# Substitutions in a nanobody against a fungal MRH domain

The target was the MRH domain of mannose 6-phosphate receptor-like protein 1 from Eremothecium gossypii. Its site lay mostly on β-strands, with hydrophobic side chains among polar and charged ones.

Target sequence: PFCAVRNRSTGSYIDLSPLASNVSGTPPNWLVRGWQYGANFTLGVCTSPLGDGPAAYYSDTGRRVSIGRVATTPRYTGKKLTLTYEGGDLCPNRVDRKSSLLYFVCDRDIHTIAQVSLLGVLHNCSYLFEVRSVHACAA

Starting nanobody: EVQLVESGGGLVQPGGSLTLSCAASGFIDDVLIEAWYRQAPGKKRELVAGILLFEIKSYMDSVKGRFTISRDNAKNSVYLQMNSLRAEDTAVYYCATSFAAGGGIADVWGQGTLVTVSS

Numbering is sequential along each chain and follows no antibody scheme. Initially, the binder touched the target through its CDR1 and CDR2 loops and its framework. All structures and binding outcomes here were computed, not measured. Each design was built on, and compared with, the best so far, called the reference.

## Ile56→Val, Ser58→Gln and Tyr59→Arg

The form carrying Ile56→Val, Ser58→Gln and Tyr59→Arg in CDR2 was predicted to grip the target far less tightly. In the reference, Ile56 touched target Leu101, Ser58 hydrogen-bonded to target Leu122 and His123, and Tyr59 made a backbone hydrogen bond to His123. The variant could not be placed reliably, so the cause remained unclear.

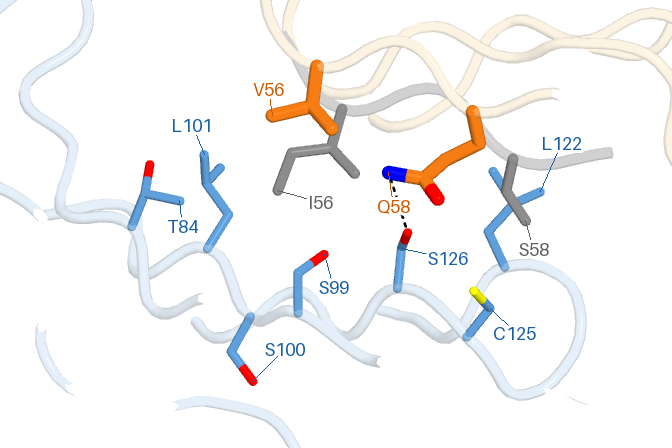
Ser58→Gln and Ile56→Val near target Leu101, Leu122 and Ser126, with old side chains gray, new ones orange and target residues blue. Throughout, dashed lines are the polar contacts of just the one model drawn; the discussion ignores those that don't recur across predictions.

## Leu52→Met, Ile56→Met and Ala100→Arg

The thing to know about Leu52→Met, Ile56→Met and Ala100→Arg is that together they greatly weakened the modelled interaction. In CDR2, Met52 traded target Tyr127 for Gly120, and Met56 reached more of the strands. CDR3's Arg100 sat near the like-charged target Arg132, while CDR1 lost contacts with target Lys80, Tyr103 and Leu128. No single substitution could be blamed.

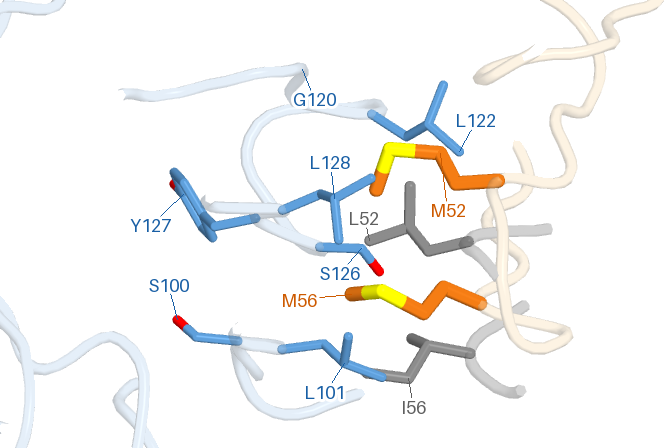
Leu52→Met and Ile56→Met beside target Leu101, Leu122 and Leu128.

## Ile56→Met

With Ile56→Met alone, predicted affinity increased. Isoleucine had touched only target Leu101, whereas methionine also reached Ser99, Ser100 and Ser126. Its longer, unbranched chain probably followed the strand surface better. This design became the reference.

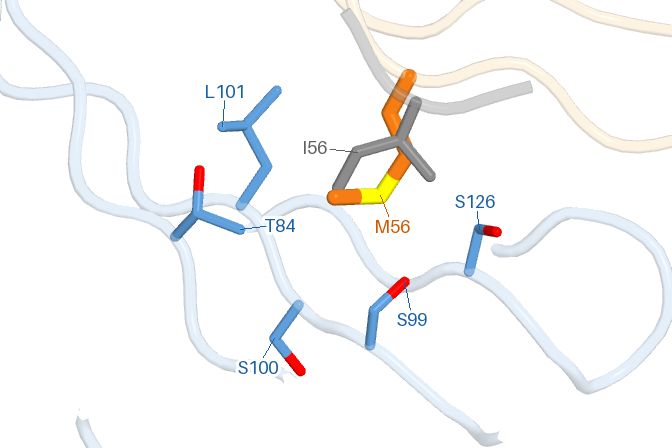
Ile56→Met among target Ser99, Ser100, Leu101 and Ser126.

## Phe99→Tyr

Phe99→Tyr was predicted to leave complex formation essentially unaffected. Neither ring at this CDR3 position made steady contact with the target, so the added hydroxyl had no evident partner there. The reference stood.

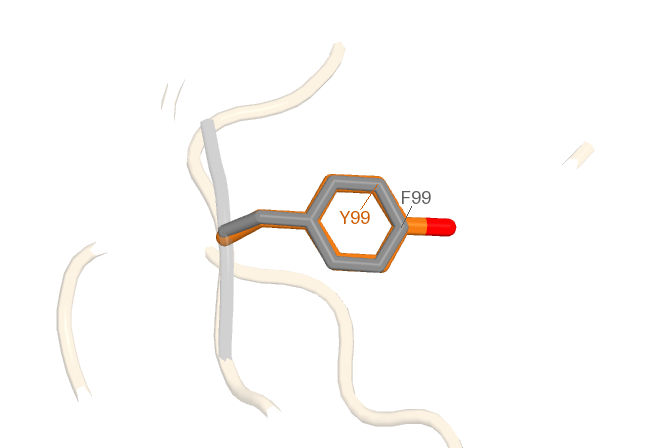
Phe99→Tyr, with no target residue close enough to draw.

## Glu55→His

As I read the prediction, Glu55→His was a loss for binding. This CDR2 glutamate had formed a salt bridge with target Arg75 and hydrogen bonds with Thr77 and Thr82. Histidine kept only the contact with target Leu101, perhaps because its rigid ring fitted poorly beside the threonines. It was dropped.

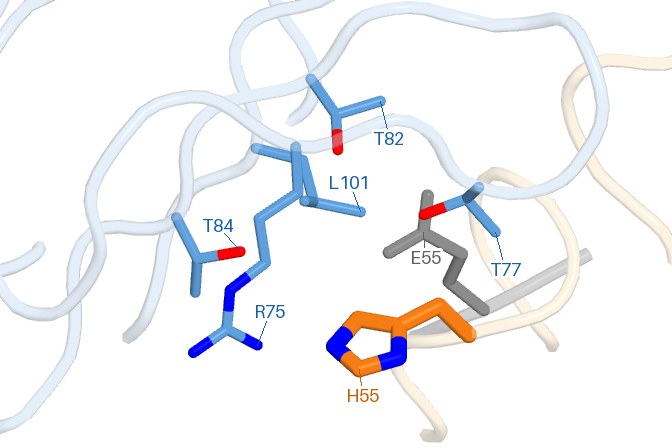
Glu55→His near target Arg75, Thr77, Thr82 and Leu101.

## Asp29→Ser, Phe99→Tyr and Ala100→Arg

For Asp29→Ser, Phe99→Tyr and Ala100→Arg, the verdict on computed affinity was slightly up. Arg100 formed a salt bridge with target Glu130, possibly offsetting repulsion from nearby Arg132. Ser29 in CDR1 and Tyr99 made no steady contacts, while binder Asp30 gained a hydrogen bond to target Tyr103. The credit could not be divided, and all three entered the reference.

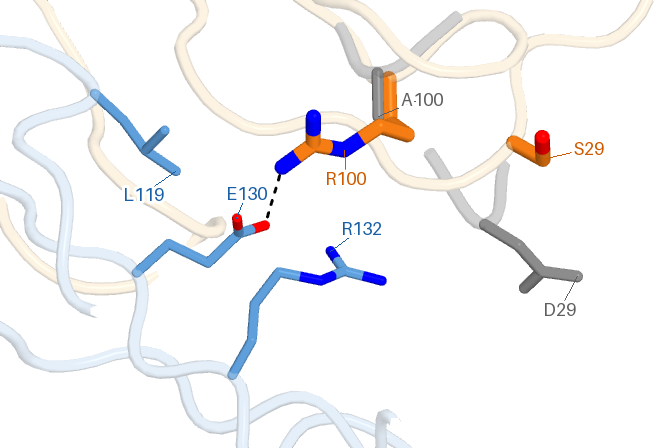
Ala100→Arg and Asp29→Ser with target Leu119, Glu130 and Arg132.

## Ile51→Tyr

The Ile51→Tyr form was predicted to grip the target about as tightly. Both side chains at this CDR2 position merely grazed target Leu122, so the larger ring apparently added little. Isoleucine stayed.

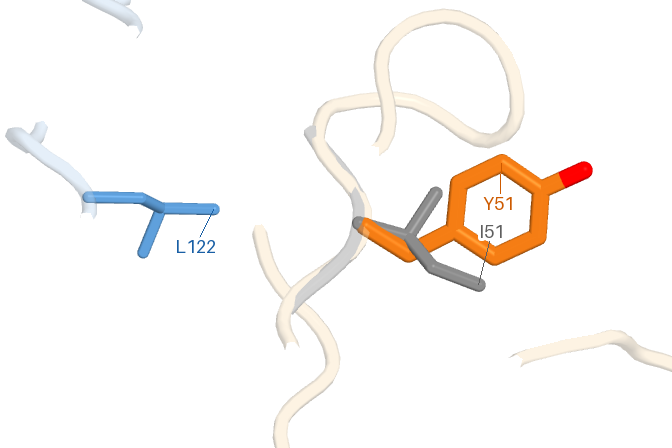
Ile51→Tyr beside target Leu122.

## Glu34→Asp

The main point about Glu34→Asp is that it left the modelled interaction much as it was. Shortening this CDR1 side chain preserved its charge, and neither version steadily touched the target. The reference was retained.

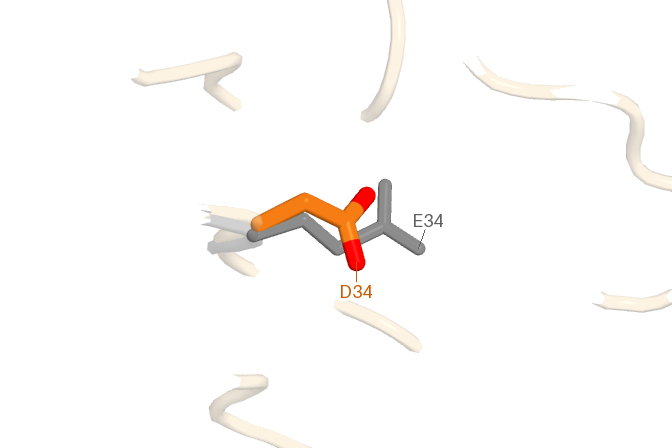
Glu34→Asp, with no target residue within drawing range.

## Glu55→Ile

With Glu55→Ile, expected affinity rose slightly. Isoleucine gave up the hydrogen bonds to target Thr77 and Thr82 but nestled against both, and against Leu101. Threonine carries a methyl group as well as a hydroxyl, which may explain why a nonpolar neighbour suited it. This became the reference.

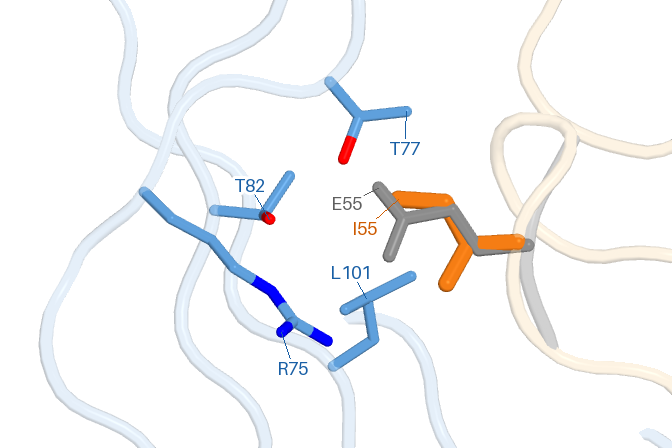
Glu55→Ile among target Thr77, Thr82 and Leu101.

## Asp30→Ser, Ser58→Asp and Tyr59→Gln

Together, Asp30→Ser, Ser58→Asp and Tyr59→Gln were predicted to disfavor complex formation strongly. In CDR1, Ser30 lost aspartate's salt bridge to target Lys80 and its contacts with Tyr103. Asp58 gained contacts with target Ser126, and Gln59, like tyrosine, only brushed His123. Losing the CDR1 contacts or placing a charge against target Leu122 may have been costly, but neither was isolated.

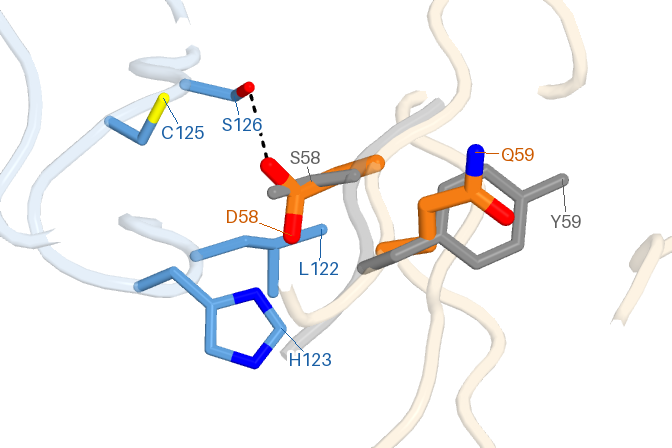
Ser58→Asp and Tyr59→Gln near target Leu122, His123 and Ser126.

## Ile55→Gln

The Ile55→Gln form gripped about as tightly in the prediction and was not kept. Glutamine lost target Thr77 and Thr82 and retained Leu101, just as histidine had. Contacts alone therefore did not explain why histidine fared worse.

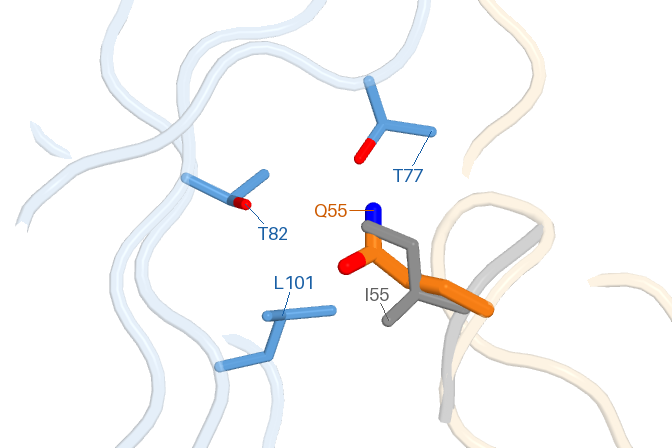
Ile55→Gln beside target Thr77, Thr82 and Leu101.

## Glu34→Asp, Leu52→Phe and Asp107→Thr

The thing to note about Glu34→Asp, Leu52→Phe and Asp107→Thr is that they barely altered the predicted interaction. Phe52 kept leucine's contacts with target Leu122, Ser126, Tyr127 and Leu128, adding Gly120 and Val121. Binder positions 34 and 107, the latter in CDR3, had no steady contacts before or after. The reference stood.

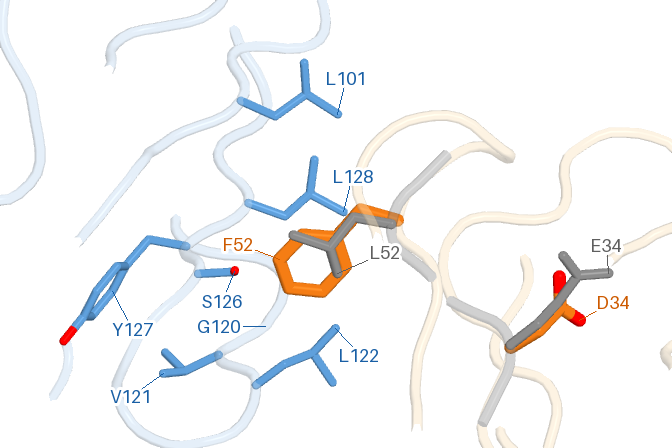
Leu52→Phe and Glu34→Asp with target Gly120, Val121, Leu122 and Leu128.

## Leu52→Ile

With Leu52→Ile, computed affinity stayed roughly put. Isoleucine exchanged target Tyr127 for Leu101 while keeping Leu122, Ser126 and Leu128, suggesting that this patch accepted different hydrophobic shapes. Leucine was retained.

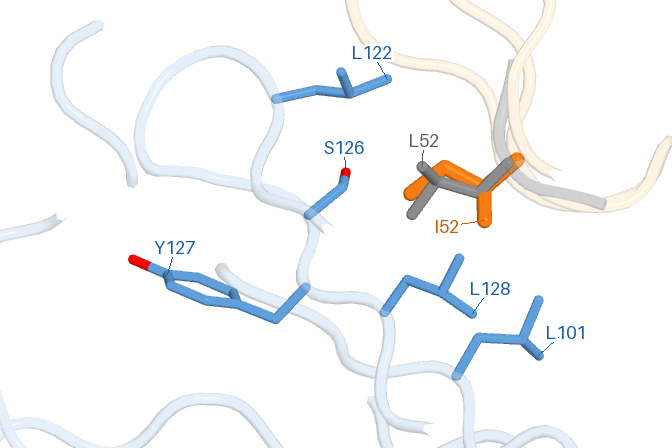
Leu52→Ile among target Leu101, Leu122 and Leu128.

## Tyr99→Phe

The reversion Tyr99→Phe was predicted to have little effect on complex formation. Again neither ring engaged the target, suggesting that tyrosine had been a passenger in the earlier triple substitution. It remained in the reference.

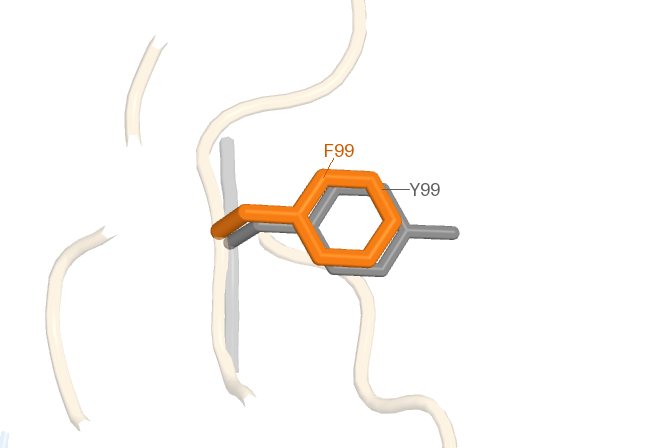
Tyr99→Phe, with no target residue near enough to show.

## Asp30→Val

The way I see it, Asp30→Val was a non-event for predicted binding. Valine lost the salt bridge to target Lys80 and the hydrogen bond to Tyr103 but still rested against that ring. The polar bonds thus seemed dispensable, at least while packing remained. Aspartate stayed.

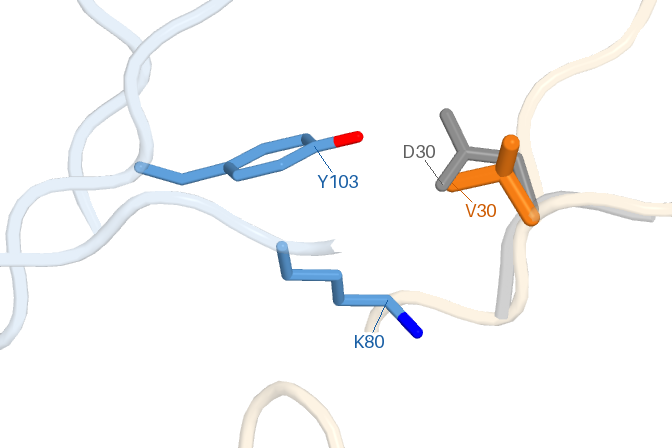
Asp30→Val beside target Lys80 and Tyr103.

## Leu52→Phe

For Leu52→Phe alone, computed affinity came out about flat. The ring again added target Gly120 and Val121, but binder Ile55 lost touch with target Thr82 and Leu101, possibly cancelling any benefit. The reference was unchanged.

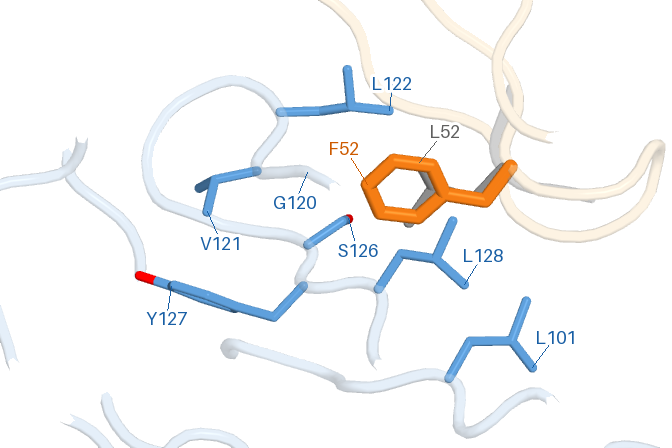
Leu52→Phe near target Gly120, Val121, Leu122 and Tyr127.

## Tyr59→Arg

The Tyr59→Arg form was predicted to grip less tightly and was set aside. Tyrosine had skimmed target His123, and arginine only skimmed His123 and Asn93. Binder Lys64 stopped packing against target Asp96, but that also happened in neutral designs, so the contacts did not explain the loss.

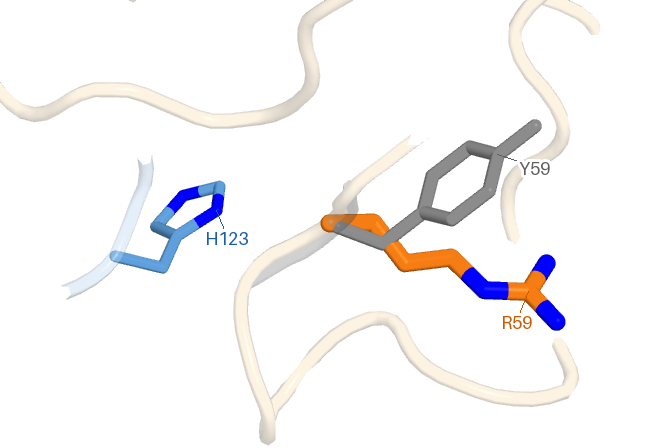
Tyr59→Arg beside target His123.

## The final design and what the target wants

The best design carried Asp29→Ser, Glu55→Ile, Ile56→Met, Phe99→Tyr and Ala100→Arg, and was predicted to bind far better than the starting nanobody.

Final sequence: EVQLVESGGGLVQPGGSLTLSCAASGFISDVLIEAWYRQAPGKKRELVAGILLFIMKSYMDSVKGRFTISRDNAKNSVYLQMNSLRAEDTAVYYCATSYRAGGGIADVWGQGTLVTVSS

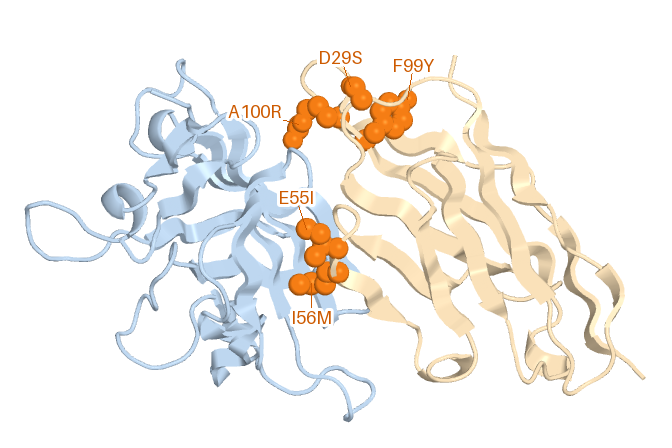
The final complex, with the target pale blue, the binder pale orange and side chains that differ from the start as orange spheres.

The predictions favored a hydrophobic CDR2 lying across target Leu101, Leu122 and Leu128. Binder Leu52 and Leu53 sat on this patch, with isoleucine or phenylalanine also tolerated at 52. Flexible methionine at 56 gave the clearest single gain. At 55, isoleucine had a slight edge over glutamate, and glutamine did about as well as isoleucine.

Around this core, binder Leu47, Ser58 and Met60 held target His123, and binder Lys64 paired with target Asp96. Binder Leu32 and either aspartate or valine at 30 covered target Tyr103. Binder Arg100 reached target Glu130, although its own contribution was never isolated. The substitutions tried at binder positions 34, 51 and 99 made little difference.

The predictions argued against histidine at 55 and arginine at 59. They also favored keeping Ser58 and Tyr59, since both designs that replaced the pair fared far worse, though each carried another substitution too.